# Shaping a nanobody against a Photobacterium DUF1311 protein

The surface this nanobody covered on its target, a DUF1311 domain-containing protein from Photobacterium, was made of helices and neighboring loops, with hydrophobic side chains interspersed among polar and charged ones. All structures and binding changes described here were computational predictions, not experimental observations.

Target sequence: MSKLLTNVTLATAFLVPVFFSYANAAEPAGNSIVVQSCVENQNLDEQGLIHCYQQAEMTAKDQVFNLSGQGEHYKTSINKRCQQLEVQLKSNTTLIKSEKAAKIAACYANGWSNARDEVLNEKY

Starting nanobody: QVQLVESGGGLVQAGGSLRLSCAASGYISAIFAIGWFRQAPGKEREGVAAMDLVTDQTLYADSVKGRFTISRDKGKNTVYLQMDSLKPEDTATYYCAAQVNYGSPARYRHWGQGTQVTVSS

Predicted structure:
């Protein structure tokens, strides 16, 4: 039912968004395939990669709003998570500006793609 | 595309040192983290060390803390694993892997082909 939407809302609203782990090589189920297709496209330059992420974000966001009444909850949690990433990127001295832009775009694309997966899994 | 190539493996005596390199190419700006993993014959693959490329935070397996150091070259798309005080149980094929999906849980979807490290008594 709607348990997955509730869990995502709670988790993304309060957690520090950036973490990493060395532990698991197994691929999760989910909609990360859309973001993965951007990374696997051999014909993009960096601005093309950013554009691909932005298109993925826009498409998934429209789908979430069209399929669910939870669009504003997802928007709030995704914005908070990706704005925290933006703060972390501001203090980073290793990455150049274009790399930071790509990571920000990826954050939004991943967030909305995951939200779409949750909406689709709950509805079907 | 993201491609990863490991190098720097070899044969070394116990107590010795090696430095592994993970050279990334393609869409390196899409990489959020680089991890080092290892697999010994007959064992499951295990995580060794990881670096978050946004925060520069590092994470190590308990078995390698204090002996291994992950670092990156700011001027190149290369992440290193400095392995000191090597033990025979560190013998394995070492892989680097990249996380390109920002989120929880962390998933490493791009893998190199591996480099062999053998530590003799």
């Amino acid at each position: 039912m709607s348990k997955l939407l509730t869990n995502v809302t709670l988790a993304t609203a309060f957690l520090v968004p950036v973490f990493f782990s060395y532990a698991n090589a197994a691929e999760p189920a989910g909609n990360s395939i859309v973001v993965q297709s951007c990374v696997e496209n051999q014909n993009l330059d960096e601005q093309g990669l950013i554009h691909c992420y932005q298109q993925a974000e826009m498409t998934a966001k429209d789908q979430v709003f069209n399929l669910s009444g939870q669009g504003e909850h997802y928007k709030t949690s995704i914005n908070k998570r990706c704005q925290q990433l933006e703060v972390q990127l501001k203090s980073n001295t290793t990455l150049i500006k274009s790399e930071k832009a790509a990571k920000i775009a990826a954050c939004y694309a991943n967030g909305w793609s995951n939200a779409r997966d949750e909406v689709l899994n709950e509805k079907y | 595309q993201v491609q990863l190539v490991e190098s720097g493996g070899g044969l070394v005596q116990a107590g010795g040192s090696l430095r592994l390199s993970c050279a990334a190419s393609g869409y390196i700006s899409a990489i959020f983290a680089i991890g080092w993993f290892r697999q010994a014959p007959g064992k499951e693959r295990e995580g060794v060390a990881a670096m978050d490329l946004v925060t520069d935070q590092t994470l190590y397996a308990d078995s390698v803390k204090g002996r291994f150091t992950i670092s990156r070259d700011k001027g190149k798309n290369t992440v290193y694993l400095q392995m000191d005080s090597l033990k025979p149980e560190d013998t394995a094929t070492y892989y680097c892997a990249a996380q390109v999906n920002y989120g929880s849980p962390a998933r490493y979807r791009h893998w190199g082909q591996g480099t062999q490290v053998t530590v003799s008594s």

Residues are numbered sequentially along each chain, without an antibody numbering scheme. Of the nanobody's three binding loops, CDR1 initially lay against target V39, L49 and K103, CDR2 against target F20, L85 and Q88, and CDR3 against target F19, Q36 and R81.

## Round 1: D56Y

Binder D56, in CDR2, only grazed target N92 and T94. D56Y was evaluated for its effect on binding, and the prediction was favorable, so it was kept. The tyrosine lay against target N92 and hydrogen-bonded to it, suggesting that its greater length bridged a gap that aspartate could not.

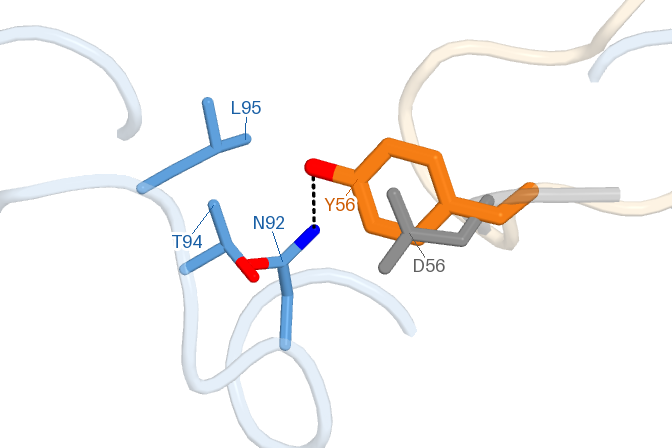
D56Y beside target N92, T94 and L95, with the old side chain gray, the new one orange and target residues blue. Each close-up shows one of several predicted models, with close polar atoms joined by dashes; a bond that most other predictions lack is treated as absent in the text.

## Round 2: G103R, R107G and R109H

In CDR3, G103 brushed target R81, R107 formed a salt bridge with target E27, and R109 hydrogen-bonded to target N31. With these substitutions included, the binder was predicted to underperform the best design so far, and they were dropped.

The binder shifted, and both polar links disappeared. Its R103 made only glancing contacts, while H109 rested on target A29. The accumulated losses may explain the decline.

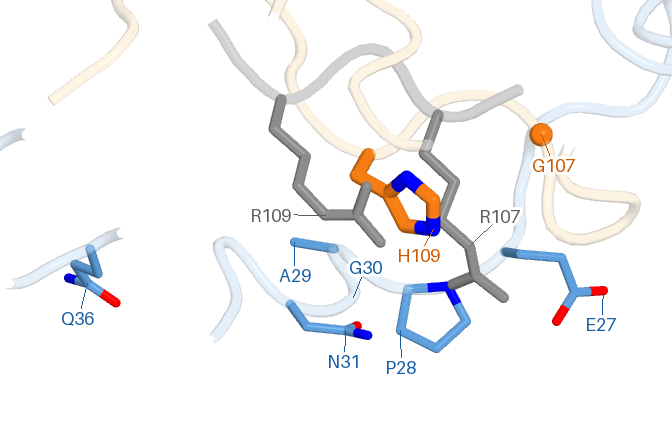
R109H and R107G near target E27, P28, A29 and N31.

## Round 3: V54A and P105R

Binder V54 nestled among target L85, Q88, L89 and K103, whereas P105 in CDR3 had no lasting partner. In predicted standing, this pair fell far below the best design so far and was discarded.

No reliable binding arrangement emerged. Alanine may have underfilled the largely hydrophobic niche, although the new arginine could also have disturbed CDR3.

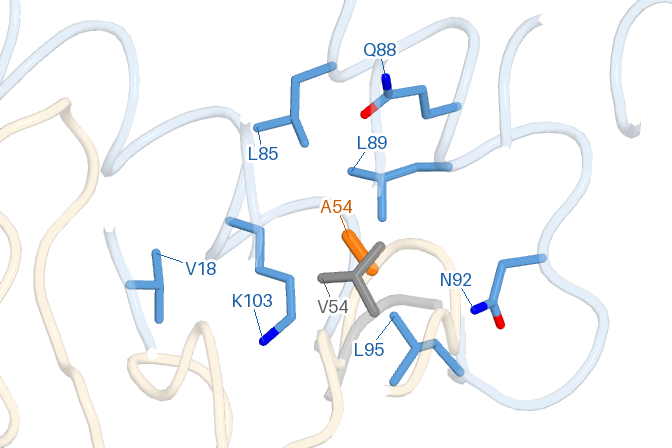
V54A among target L85, Q88, L89, N92 and K103.

## Round 4: Y102R

Binder Y102, in CDR3, lay against target R81, L85 and C107. When Y102R was assessed, the predicted effect on binding was strongly unfavorable, and tyrosine stayed.

The variant could not be placed on the target with confidence. The likely reason was that a flat aromatic ring suited this patch, whereas arginine brought positive charge beside target R81.

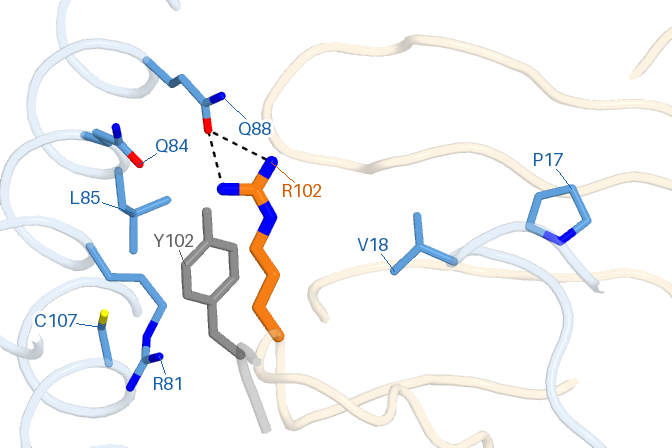
Y102R beside target R81, L85 and C107.

## Round 5: Y27R and V100T

In CDR1, Y27 touched target V39, N41, L44 and L49 and hydrogen-bonded to the backbone of N41 and L44. Binder V100, in CDR3, skimmed target N110. Carrying both substitutions, the binder was expected to outbind the best design so far, which it replaced.

Binder R27 preserved both backbone bonds, as arginine's several donor groups allow, and T100 remained marginal. In a shifted pose, binder A30 reached target V39, A106 reached target F19, and R109 paired with target E27. The gain may have come from this repositioning.

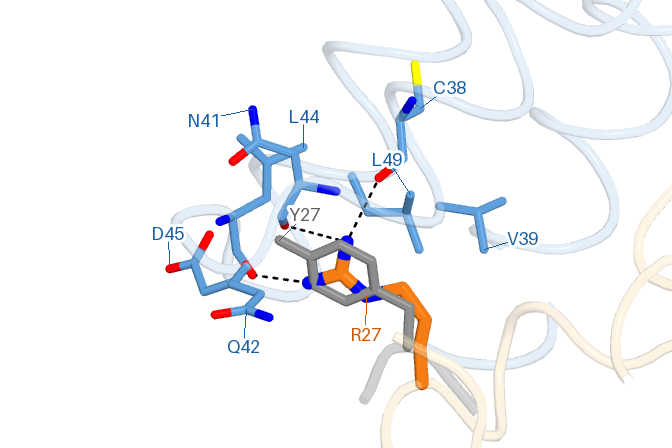
Y27R near target V39, N41, L44 and L49.

## Round 6: T58A and N101L

Binder T58, in CDR2, made no consistent contact, and N101 in CDR3 scarcely reached target N110. This set ranked below the best design so far in predicted binding and was not retained.

Leucine settled on target V35 as the binder moved. The contacts did not explain the decline.

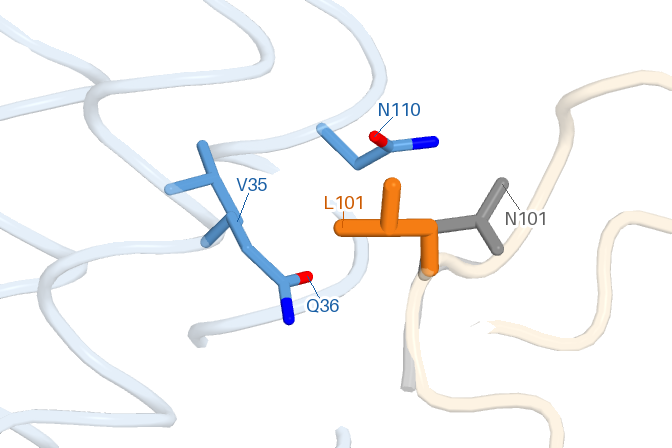
N101L beside target V35, Q36 and N110.

## Round 7: Q57S, N101D and R107K

Binder Q57 and N101 lightly touched target F14 and N110, respectively. Binder R107 formed a salt bridge with target E27 and bonded to the backbone of target A26. The three substitutions were evaluated together, the computed verdict was favorable, and all were carried forward.

Binder D101 and its neighbor T100 now hydrogen-bonded to target Q36, while S57 and K107 made little or no contact. A carboxylate readily accepts a bond from glutamine's amide, so this network may have outweighed the lost salt bridge.

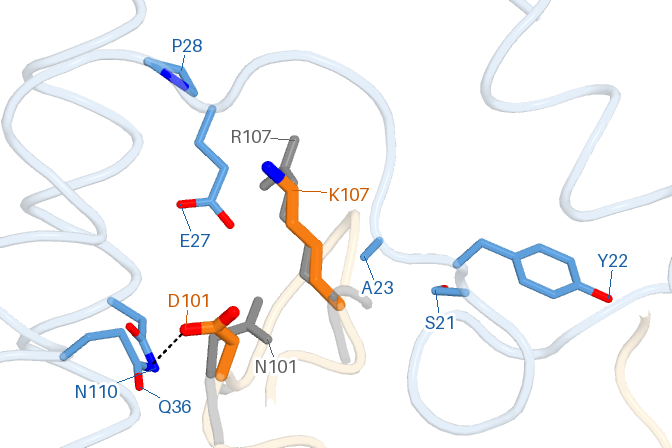
R107K and N101D near target Y22, E27, P28, Q36 and N110.

## Round 8: R27N, S29R and L59D

In CDR1, R27 lay along target V39, L44 and L49, and S29 hydrogen-bonded to target E46. In CDR2, L59 covered target F19 and F20. With this trio present, the binder was predicted to trail the best design so far by a wide margin, so none was kept.

Binder R29 gained a salt bridge with target E46, but the shorter N27 lost its packing and D59 left both phenylalanines. Losing that hydrophobic contact probably cost more than the charge pair returned.

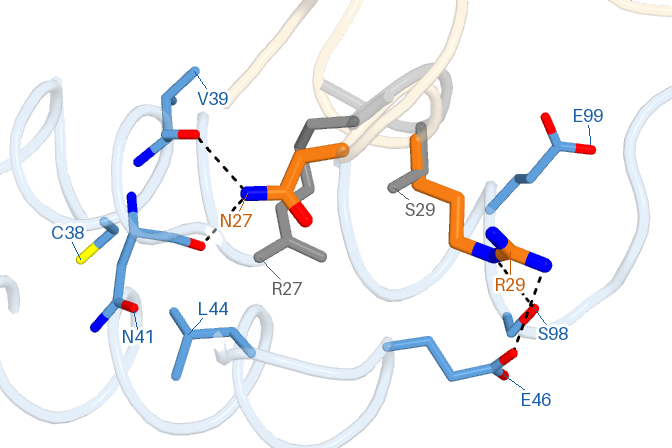
R27N and S29R near target V39, N41, L44, E46 and E99.

## Round 9: S57H, Y108L and R109Q

Binder S57 had no stable partner, while in CDR3, Y108 leaned on target F19 and R109 on target Q36. The set's computed standing was far beneath the best design so far, and it was rejected.

The modelled complex was too uncertain to interpret. Removing an aromatic neighbor of target F19 and shortening the side chain beside Q36 were both plausible causes.

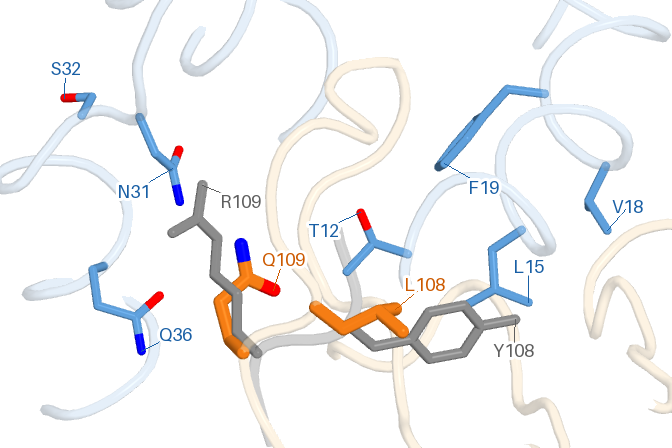
Y108L and R109Q near target V18, F19, S32 and Q36.

## Round 10: G103K, A106G and R109Y

Within CDR3, G103 grazed target R81, A106 brushed target V18, and R109 rested against target Q36. Evaluation of these substitutions gave a strongly unfavorable prediction, and they were set aside.

No dependable pose resulted. As in round 2, binder G103 had become large and positive while R109 was replaced, so either change might have been responsible.

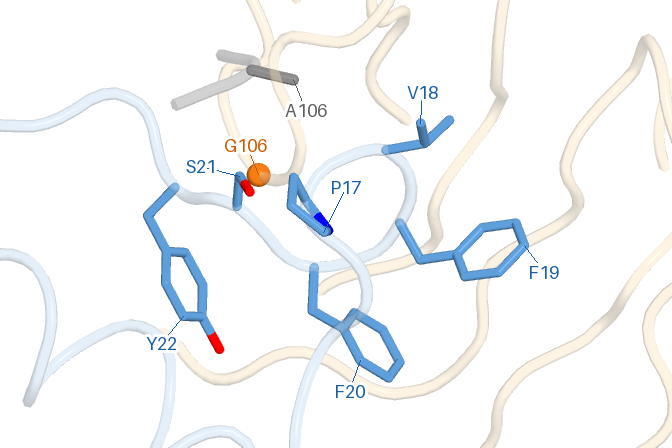
A106G near target V18, F19 and F20, with the variant laid onto the earlier design's pose.

## Round 11: D52S and S104P

Neither D52 in CDR2 nor S104 in CDR3 consistently met the target. With both substituted, the binder was expected to track the best design so far closely, and that design stayed in place.

Binder S52 remained unengaged and P104 only skimmed target R81 and N114, consistent with the neutral result.

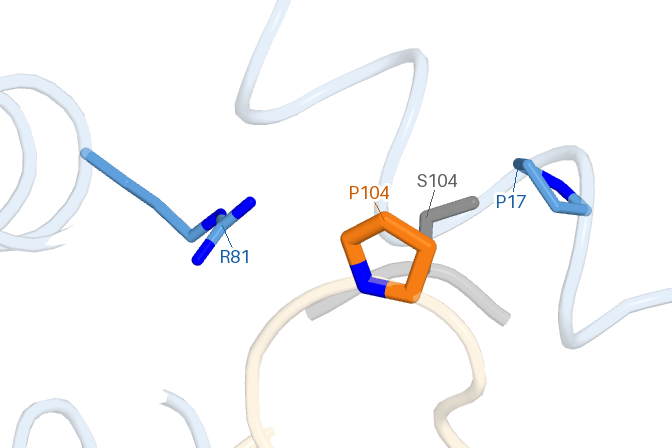
S104P beside target P17 and R81.

## Round 12: R27Y, A30S and D101S

Binder R27 bonded to the backbone of target N41 and L44, A30 sat against target V39, and D101 bonded to target Q36. This set was predicted to perform far worse than the best design so far and was abandoned.

Its position on the target was unresolved. Tyrosine had fitted at binder position 27 earlier, so suspicion fell more on the serines, or on the combination.

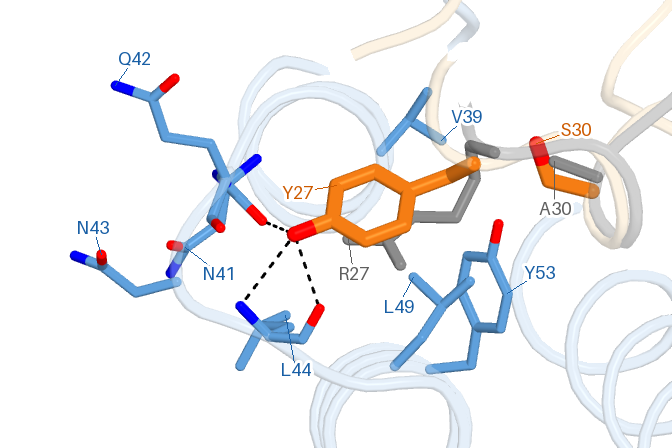
R27Y and A30S near target V39, N41, L44 and L49.

## Round 13: L53G, S104P and P105G

In CDR2, L53 lightly touched target N92 and L95. In CDR3, S104 lacked a regular partner and P105 grazed target L5. These substitutions were assessed for binding, received a favorable prediction, and were adopted.

The pose shifted, with binder P104 pressing on target R81 and bonding through its backbone to target N114. Binder R27 also bonded to the backbone of target C38. Because S104P had brought no gain alongside D52S, the flexible glycines may have helped the proline settle.

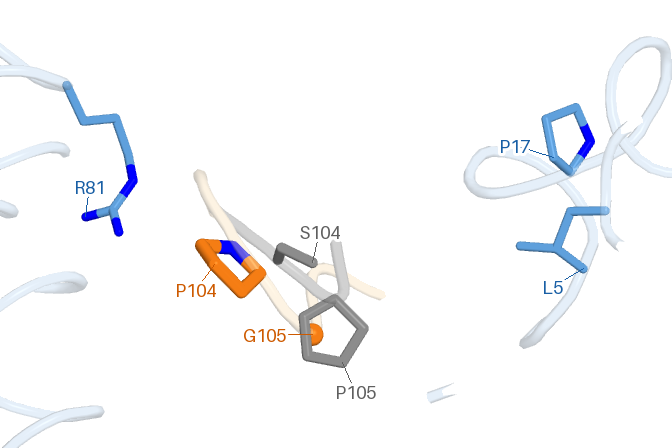
S104P and P105G beside target L5, P17 and R81.

## Round 14: Q99L, Y102D and P104G

In CDR3, Q99 brushed target V18, Y102 covered target R81, L85 and C107, and P104 met target R81 and N114. With these substitutions, the binder was predicted to fall far short of the best design so far, which was retained.

No trustworthy complex emerged. Loss of the tyrosine ring was a likely contributor, given round 4, although the other changes could have added to the damage.

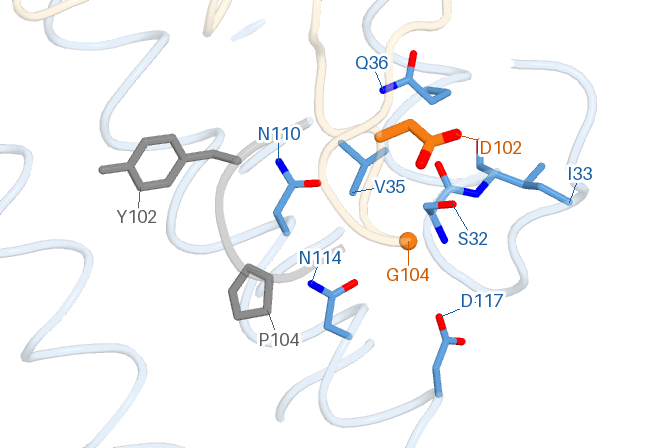
P104G and Y102D near target Q36, N110 and N114, with the variant laid onto the earlier design's pose.

## Round 15: F32Y and Y102K

Binder F32, in CDR1, rested on target K103 and A106, and binder Y102 on target R81, L85 and C107. The pair's predicted standing was far below the best design so far, and it was rejected.

The binding geometry was again uncertain. Every charged replacement for Y102 had fared badly, suggesting a need for the ring, while the effect of F32Y could not be separated.

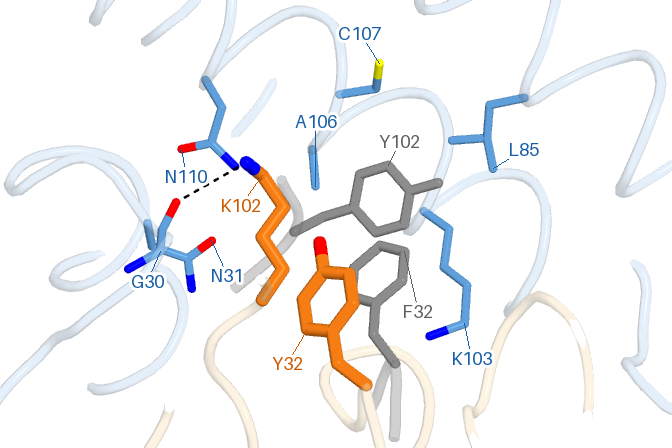
Y102K and F32Y near target L85, K103, A106 and C107.

## What the target wants from a binder

The best design overall came from round 13 and was predicted to bind far better than the starting nanobody. It carried Y27R, L53G, D56Y, Q57S, V100T, N101D, S104P, P105G and R107K.

Final nanobody: QVQLVESGGGLVQAGGSLRLSCAASGRISAIFAIGWFRQAPGKEREGVAAMDGVTYSTLYADSVKGRFTISRDKGKNTVYLQMDSLKPEDTATYYCAAQTDYGPGAKYRHWGQGTQVTVSS

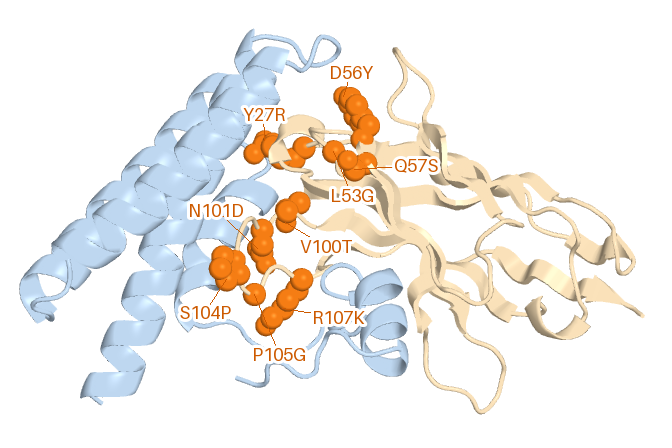
The whole final complex, with the target pale blue, the binder pale orange and side chains that differ from the start as orange spheres.

The predictions most clearly favored tyrosine at binder position 102, against target R81, L85 and C107, and at position 56, reaching target N92. Only these positions were tested alone.

Grouped substitutions suggested further preferences: hydrophobic V54 beside target L85 and L89, hydrophobic L59 over target F19 and F20, and a long hydrogen-bond donor, R27, at the target backbone around N41. They also favored polar T100 and D101 facing target Q36, with R109 alongside, and P104 in the company of G53 and G105.

The predictions argued against charge at binder position 102 and, less certainly, against shrinking V54, placing an acid at 59, putting a large positive residue at 103 or replacing R109. An added salt bridge or hydrophobic contact did not by itself ensure better predicted binding.